Side-chain swaps in a nanobody modelled against a SUKH-3 immunity protein

Target, a SUKH-3 immunity protein from Bacillales (possibly a single domain of it): MDKFSKETVRILTESGWYSGRRSDITRTSDFLQSKGYQLFPCVADVISEFGGIKYSFTRPNGDKDSFYINPEEAYGDYYEKEDFEEIEMRVNESLIAIGQARDDNMMMFMSESGKIFGEMGYYLVKFGDDIYEALDTLCLVLPGEEIE

Starting binder, a 126-residue nanobody (VHH): QVQLVESGGGLVQAGGSLRLSCAVSGRTDLVRSMGWFRQAPGKEREFVATIRWSDGSTLYADSVKGRFTISRDTAKNMVFLQMNSLKIEDTALYYCAVSTGRGSLLHTNERFYRYWGQGTQVTVSS

This is the structural model for those sequences.
């Protein structure tokens, strides 16, 4: 609770989250292993608490925005582990895609250390040092920290 | 990996026309939109036009609206830029670019395009 702003709690609660939420992660874990990953403990925790959460909204300026946490949906049948090696080199950490953000324009990644990044083209941004900070950034429509 | 090759540039008199082509190869399943950008000597690269791959929706820079038309051939994995009523200020190196974002927005900022061609020179003379 104290890890989120009041607005973020409202948004997540409306989207099906609650404090202490845990989901069965077996299907998602099997999916990621089939893509060649060794699952990070922090990713397992995020999928367990937030897996399936999806929020779409319209910004005050009329732009569509959204995010979701669902690795299977994020990868689809389009992306492989190797597609993101360049980004891993830029942040110097292994990454797993956990969802998409910004009206599905950004792949959203979690690093082994728990940092959350968004990537669109050469544009790379850190949303937070953990999922709680990142969800607050996304829900409050704050800019992330751009990574060169 | 997506590879892009532009063609169709050249020297043309003001008021004339050129048609640029961009052939896309490799992981073409990743293409969601394609754009044209241009860079004149000593200037920053600027947006020209973009097209959504799924439905053909377009967006143009104000400086080219009404004179340039972007189009695509999804079967041949090509994008085109028809440039009419060319002006001296249209002289630039023209790049095609691919965005892989699945969202509905058409992007004018070059940073949102992951893959780029080498560019083709368009020179407009008086």
């Amino acid at each position: 609770m104290d890890k989120f702003s009041k607005e973020t709690v409202r948004i997540l609660t409306e989207s099906g989250w609650y404090s202490g939420r845990r989901s069965d992660i077996t299907r998602t874990s099997d999916f990621l292993q089939s893509k060649g990953y060794q699952l990070f403990p922090c990713v397992a925790d995020v999928i367990s608490e937030f897996g399936g959460i999806k929020y779409s909204f319209t910004r005050p300026n009329g732009d569509k925005d959204s995010f979701y946490i669902n690795p299977e949906e994020a990868y689809g049948d389009y992306y492989e582990k190797e597609d993101f090696e360049e980004i891993e080199m830029r942040v110097n950490e292994s990454l797993i895609a956990i969802g998409q953000a910004r009206d599905d324009n950004m792949m959203m990644f979690m690093s082994e250390s728990g940092k959350i990044f968004g990537e669109m083209g050469y544009y790379l941004v850190k949303f937070g040092d953990d999922i709680y900070e990142a969800l607050d950034t996304l829900c409050l429509v704050l800019p992330g920290e751009e990574i060169e | 990996q997506v590879q892009l090759v532009e063609s169709g540039g050249g020297l043309v008199q003001a008021g004339g026309s050129l048609r640029l082509s961009c052939a896309v190869s490799g992981r073409t399943d990743l293409v969601r939109s394609m754009g044209w950008f241009r860079q004149a000597p000593g200037k920053e690269r600027e947006f020209v036009a973009t097209i959504r791959w799924s439905d053909g929706s377009t967006l143009y820079a104000d400086s080219v609206k009404g004179r340039f038309t972007i189009s695509r051939d999804t079967a041949k994995n090509m994008v085109f830029l028809q440039m009419n009523s060319l002006k001296i200020e249209d002289t630039a190196l023209y790049y095609c670019a691919v965005s892989t974002g699945r969202g509905s927005l058409l992007h004018t900022n070059e940073r949102f395009y992951r893959y780029w061609g080498q560019g083709t020179q368009v020179t407009v003379s008086s």

The site examined on the target includes a loop running from Asp77 to Glu80, flanked by helical residues Glu73 and Asp83, together with the strand and loop segments Asp103 to Asn105 and Glu119 to Tyr123. It mixes acidic side chains with tyrosines. Residues are numbered sequentially along each chain, not by an antibody scheme.

What each swap does is inferred from prediction, so all structures and outcomes here are computed, not measured. Each design is built on and compared with the working design, the highest ranked up to that point.

(1) Arg102Tyr/Gly103Leu/Arg111Leu ranks lower than the starting nanobody. These CDR3 swaps remove two positive charges and put a bulky side chain in place of a glycine. Neither sequence docks in a reliable orientation, so contacts cannot explain the drop. The starting nanobody remains the working design.

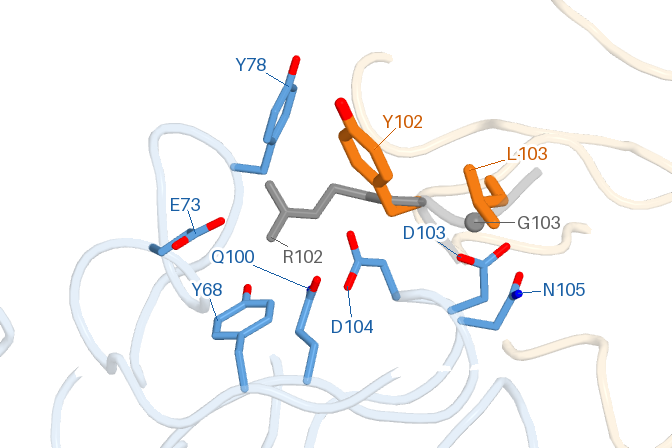
Arg102Tyr and Gly103Leu near target Tyr68, Glu73, Gln100 and Asp104, with old side chains in gray, new ones in orange and target residues in blue. In every panel, a dashed line is a polar contact in that particular model; only those that persist from model to model count as bonds in the text.

(2) Arg111Gln/Phe112Arg/Tyr113Arg also ranks lower. This stretch of CDR3 trades two aromatic rings for arginines and loses the charge at 111. The binding mode is again unresolved, leaving no structural explanation, and the swaps are dropped.

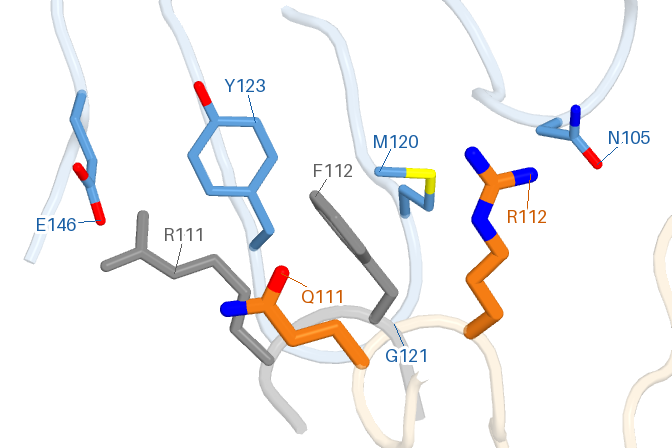
Phe112Arg and Arg111Gln with target Met120, Gly121, Tyr123 and Glu146.

(3) Thr100Asp is predicted to stabilize the complex greatly and becomes the working design. The nanobody now settles into a defined position, with CDR3 residue Asp100 hydrogen bonded to target Tyr79. A carboxylate is a good acceptor for a tyrosine hydroxyl. One bond seems little for so large a gain, so the aspartate may also favor a CDR3 shape that fits the site.

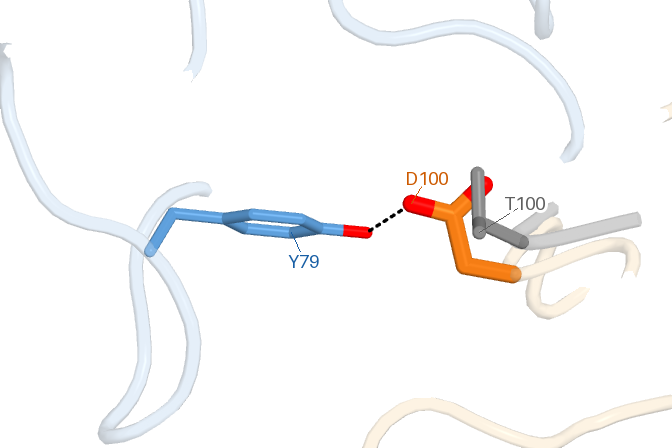
Thr100Asp beside target Tyr79.

(4) Asp100His/Gly101Pro/Arg102Lys ranks far lower and is discarded. In the working design, binder Asp100 bonds to target Tyr79, and binder Gly101 only brushes target Asp104 and Asn105. Binder Arg102 hydrogen bonds to the target's Tyr68 and Gln100 and to its backbone at Glu73, Ala74 and Asp104. The variant has no dependable placement. Lysine offers fewer hydrogen-bond donors than arginine, proline restricts the backbone and histidine removes the carboxylate, so any of the three could be responsible.

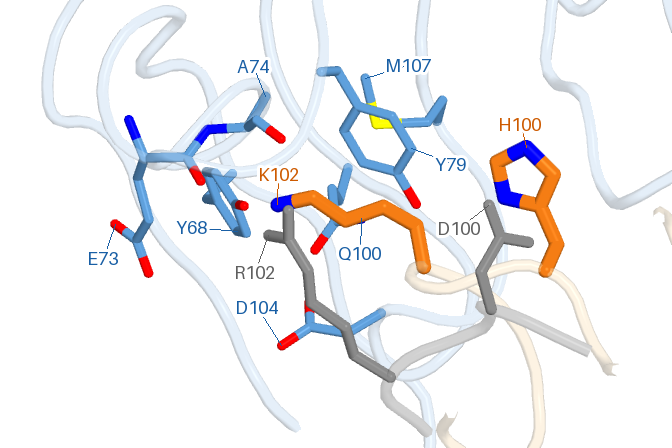
Arg102Lys and Asp100His, laid onto the earlier design's pose, with target Tyr68, Glu73, Tyr79 and Gln100.

(5) With His107Thr/Phe112Asn/Arg114Asn, the complex is predicted to be strongly destabilized, and the working design stands. Before these CDR3 swaps, His107 hydrogen bonds to target Asn105 and rests against target Met120. Binder Phe112 lies on target Met120 and Tyr123, while binder Arg114 forms a salt bridge with target Glu119. Afterwards no clear binding mode remains. Short, neutral polar side chains probably replace neither the nonpolar surface nor the charge pair.

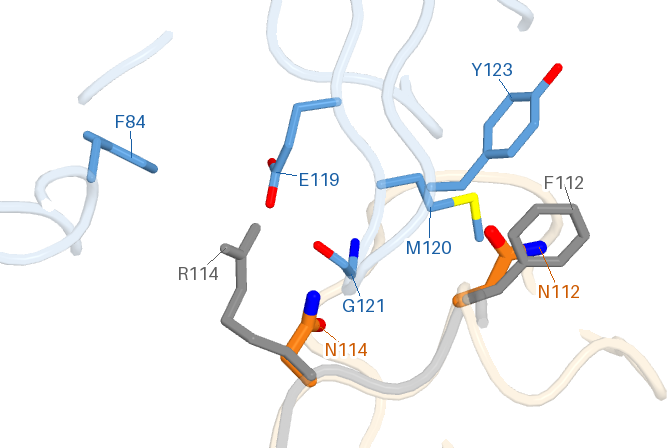
Arg114Asn and Phe112Asn, superimposed on the earlier design's pose, with target Glu119, Met120, Gly121 and Tyr123.

(6) Gly103Tyr/His107Thr/Phe112Val ranks much lower and is not kept. The backbone of binder Gly103 had been hydrogen bonded to target Asn105, whereas the variant cannot be placed with confidence. A tyrosine may crowd that close approach, and valine, though nonpolar, covers less of target Met120 and Tyr123 than phenylalanine. His107Thr recurs from design 5, so the loss cannot be assigned to one swap.

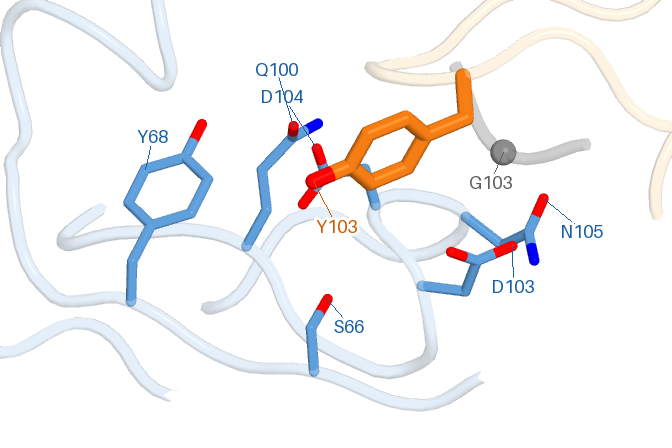
Gly103Tyr, laid onto the earlier design's pose, near target Gln100, Asp103, Asp104 and Asn105.

(7) Arg111Lys ranks higher and is carried forward alongside Asp100. Both the old and new CDR3 residues make backbone hydrogen bonds with target Tyr122 and Tyr123, lie against the Tyr123 side chain and form a salt bridge with target Glu146. Lysine keeps the positive charge and long aliphatic stem that suit these partners. The unchanged contacts do not explain the gain.

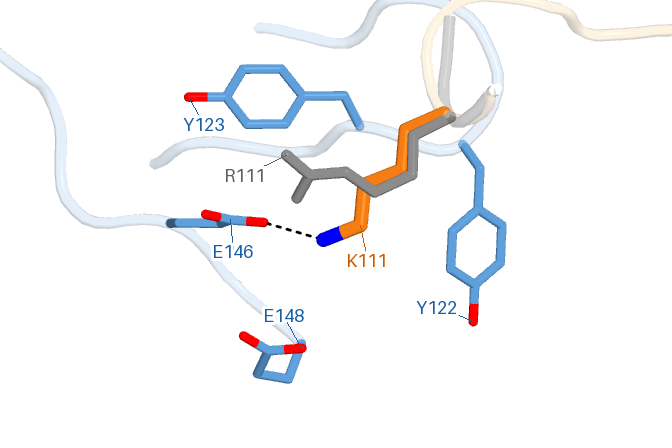
Arg111Lys with target Tyr122, Tyr123, Glu146 and Glu148.

(8) Asp29Lys/Leu30Tyr/Tyr113Val is predicted to stabilize the complex further, and all three swaps enter the working design. In CDR1, residue 29 still touches target Tyr78, but as lysine it adds a salt bridge to target Asp77, a neighbor that aspartate would tend to repel. Binder Tyr30 lies against target Tyr78 and Tyr79, as leucine did. In CDR3, residue 113 stays marginal, grazing target Gly121 and now Tyr122.

The surrounding contacts shift too. Binder Arg27 gains packing and a backbone hydrogen bond with target Tyr78, and binder Arg32 reaches the backbone of target Asn105. Binder Arg102 lets go of target Asp104, and binder Gly103 loses its bond to Asn105. The charge reversal is a plausible contributor to the gain, but it is not tested alone.

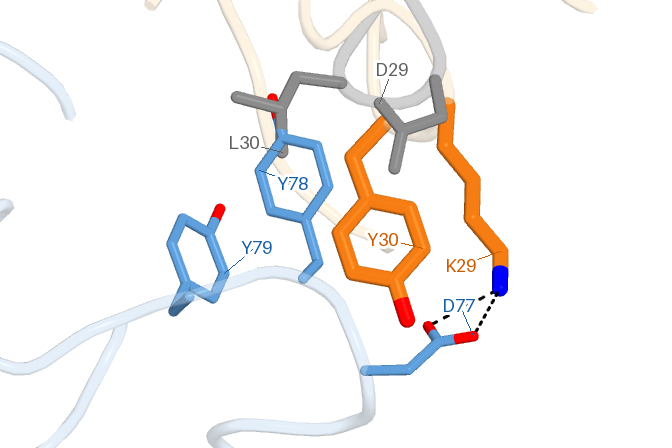
Leu30Tyr and Asp29Lys with target Asp77, Tyr78 and Tyr79.

(9) Arg27Lys/Gly101Pro/Arg102Lys falls far down the ranking and is set aside. In the working design, CDR1 residue Arg27 packs and hydrogen bonds with target Tyr78 and forms a salt bridge with target Asp83. Binder Gly101 skims target Tyr79, and binder Arg102 bonds to the backbone of target Glu73. The variant loses its defined position even though both charges are conserved. It shares Gly101Pro/Arg102Lys with design 4, which casts suspicion on that pair.

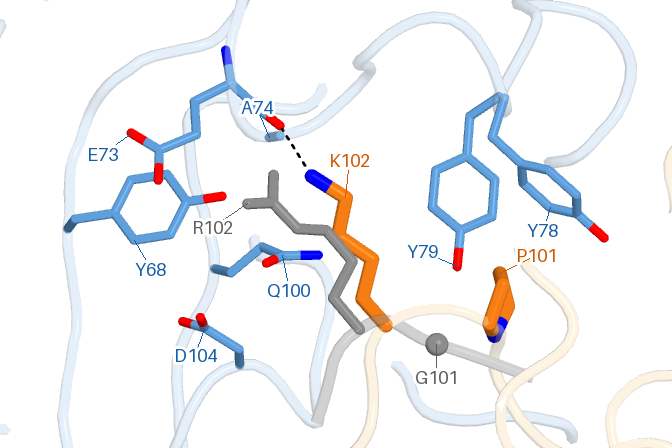
Arg102Lys and Gly101Pro near target Tyr68, Glu73, Tyr79 and Asp104.

(10) Arg27Asn/Gly103Asn/Ser104Arg is predicted to destabilize the complex severely, leaving the working design unchanged. No reliable docking survives. Asparagine at 27 cannot form the salt bridge with target Asp83. Binder Gly103 and Ser104 had used their backbones to hydrogen bond with target Asp104 and Asn105, respectively, and larger side chains may obstruct this. The separate effects are unknown.

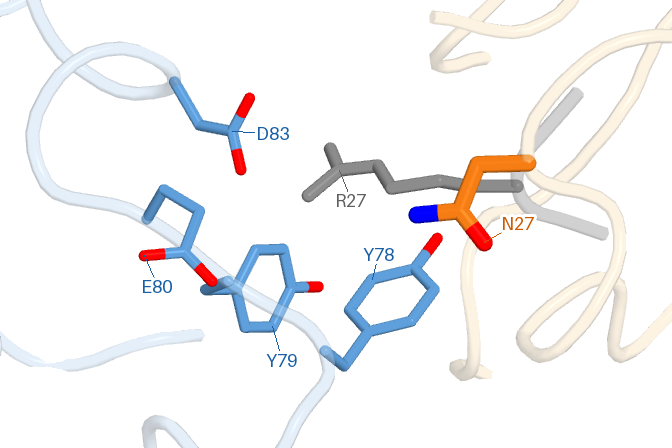
Arg27Asn with target Tyr78, Tyr79, Glu80 and Asp83.

(11) Arg27Lys/Arg102Thr/Ser104Ile likewise ranks far lower and is rejected. The variant's orientation on the target is uncertain. Threonine is probably too short to reproduce the bond from binder Arg102 to the backbone of target Glu73. Branched isoleucine may hinder the backbone approach of binder residue 104 to target Asn105. Position 27 keeps its charge, but its part cannot be separated here.

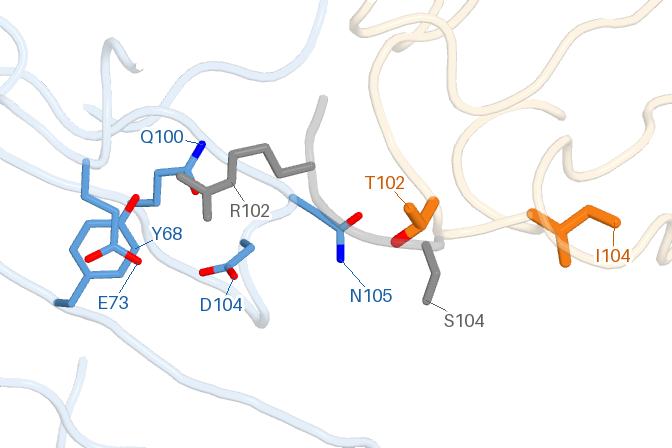
Arg102Thr and Ser104Ile, superimposed on the earlier design's pose, with target Tyr68, Glu73, Asp104 and Asn105.

(12) Gly101Pro alone ranks far lower and is not adopted. The glycine has only a glancing contact with target Tyr79, yet replacing it leaves the nanobody without a settled position. CDR3 may need glycine's backbone freedom or its lack of bulk here. This swap could by itself account for design 9, and perhaps design 4, so neither shows that lysine at 102 is harmful.

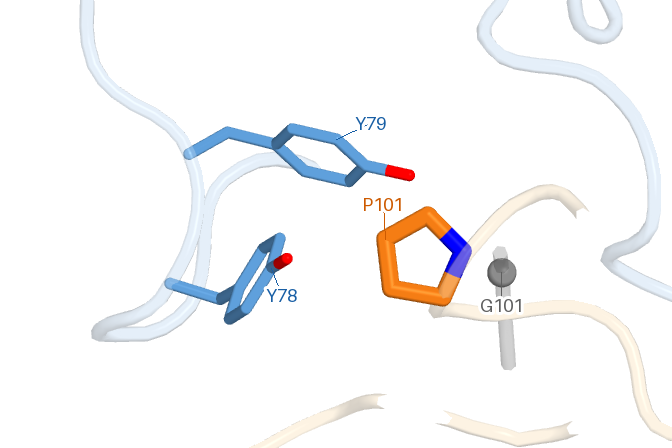
Gly101Pro beside target Tyr78 and Tyr79.

(13) Arg27Lys alone leaves the ranking essentially unchanged, and the working design retains arginine. Lysine reproduces the packing and hydrogen bonds with target Tyr78 and the salt bridge with target Asp83. Either long, basic side chain appears to serve. The losses in designs 9 and 11 therefore probably stem from their CDR3 swaps.

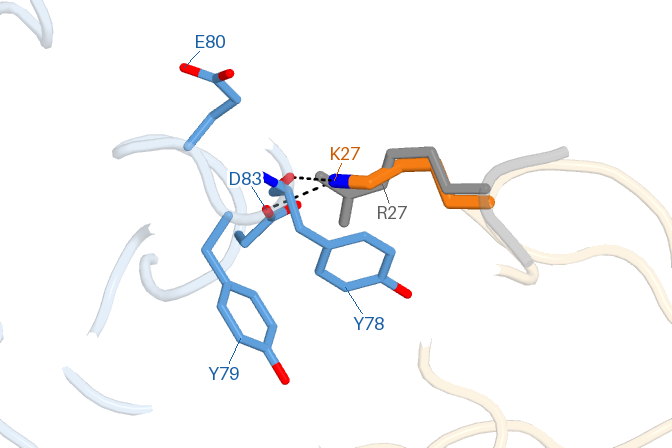
Arg27Lys with target Tyr78, Glu80 and Asp83.

(14) Tyr30Met/Lys111Met/Phe112Thr is predicted to weaken the complex greatly and is discarded. The nanobody docks differently, with residue 30 leaving target Tyr78 and Tyr79 for target Glu86, Ile87, Gly121 and Tyr122. Binder Met111 and Thr112 make no consistent contact. The salt bridge to target Glu146 is gone, along with their backbone bonds and packing around target Met120, Tyr122 and Tyr123. Removing a charge and an aromatic ring together may release this part of CDR3, although Tyr30Met could also contribute.

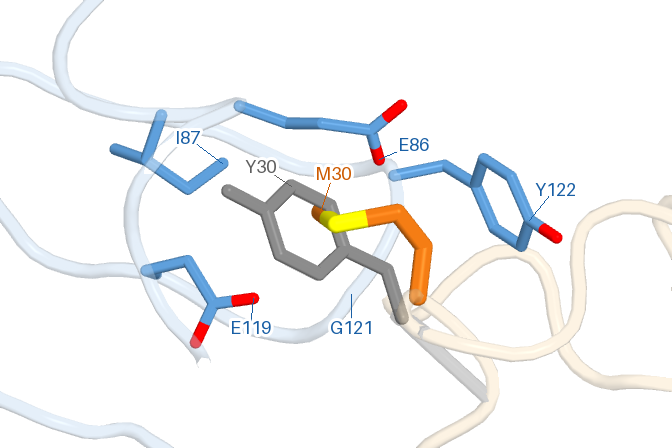
Tyr30Met, with the old binder laid onto the new pose, near target Glu86, Ile87, Gly121 and Tyr122.

(15) Gly101Asp ranks much lower, and glycine stays. The light contact with target Tyr79 gives way to an unresolved binding mode. Charge repulsion from the acidic site is possible, but neutral proline also ranks far lower. An explanation that fits both is that this position needs glycine's flexibility or small size.

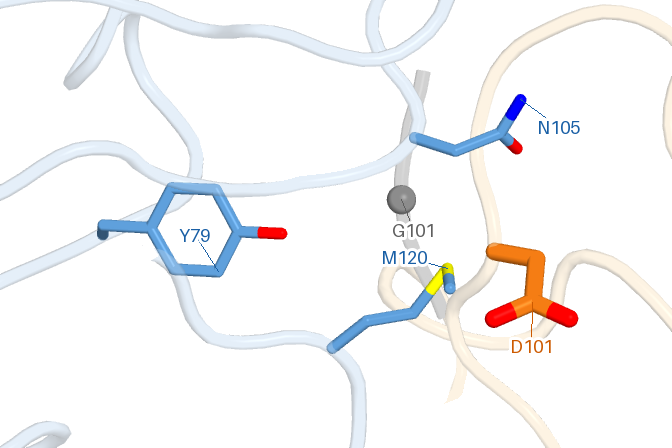
Gly101Asp near target Tyr79, Asn105 and Met120.

The best design overall is design 8, which carries Asp29Lys/Leu30Tyr/Thr100Asp/Arg111Lys/Tyr113Val. It ranks far higher than the starting nanobody, and its interface is predicted with confidence.

Final sequence: QVQLVESGGGLVQAGGSLRLSCAVSGRTKYVRSMGWFRQAPGKEREFVATIRWSDGSTLYADSVKGRFTISRDTAKNMVFLQMNSLKIEDTALYYCAVSDGRGSLLHTNEKFVRYWGQGTQVTVSS

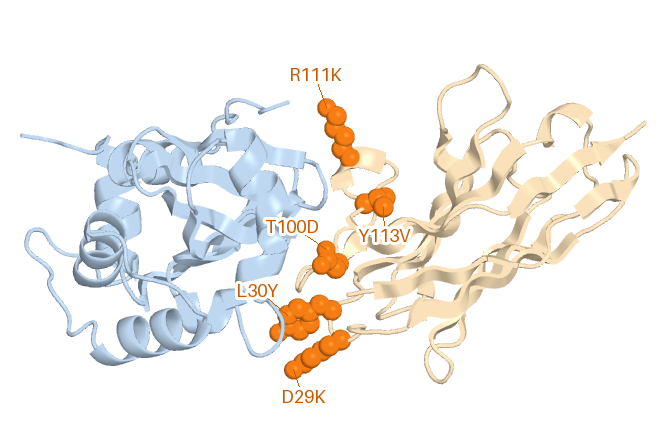
The whole final complex, with the target in pale blue, the binder in pale orange and side chains that differ from the start as orange spheres.

The predictions favor a binder that meets this target's acidic residues with long, basic side chains and covers its tyrosines and Met120. In CDR1, that means arginine or lysine at 27 for target Asp83, lysine at 29 for target Asp77, and a large side chain such as tyrosine at 30 against target Tyr78 and Tyr79. Binder Arg32 adds hydrogen bonds to target Asn105. In CDR3, lysine is preferred to arginine at 111, facing target Glu146. Beside it, Phe112 covers target Met120 and Tyr123, and Arg114 pairs with target Glu119.

Earlier in CDR3, the models favor aspartate at 100, although its bond to target Tyr79 is not among the final contacts, and glycine at 101. Binder Arg102 reaches the backbone of target Glu73. Binder Gly103, Ser104 and Leu105 bring their backbones to target Asp104 and Asn105, with the leucine also resting on Met120.

The clearest swaps to avoid are proline and aspartate at 101, each predicted to be highly destabilizing on its own. The predictions also disfavor enlarging 103 or 104, removing the ring at 112 and neutralizing the basic residues, though that evidence comes only from combined swaps.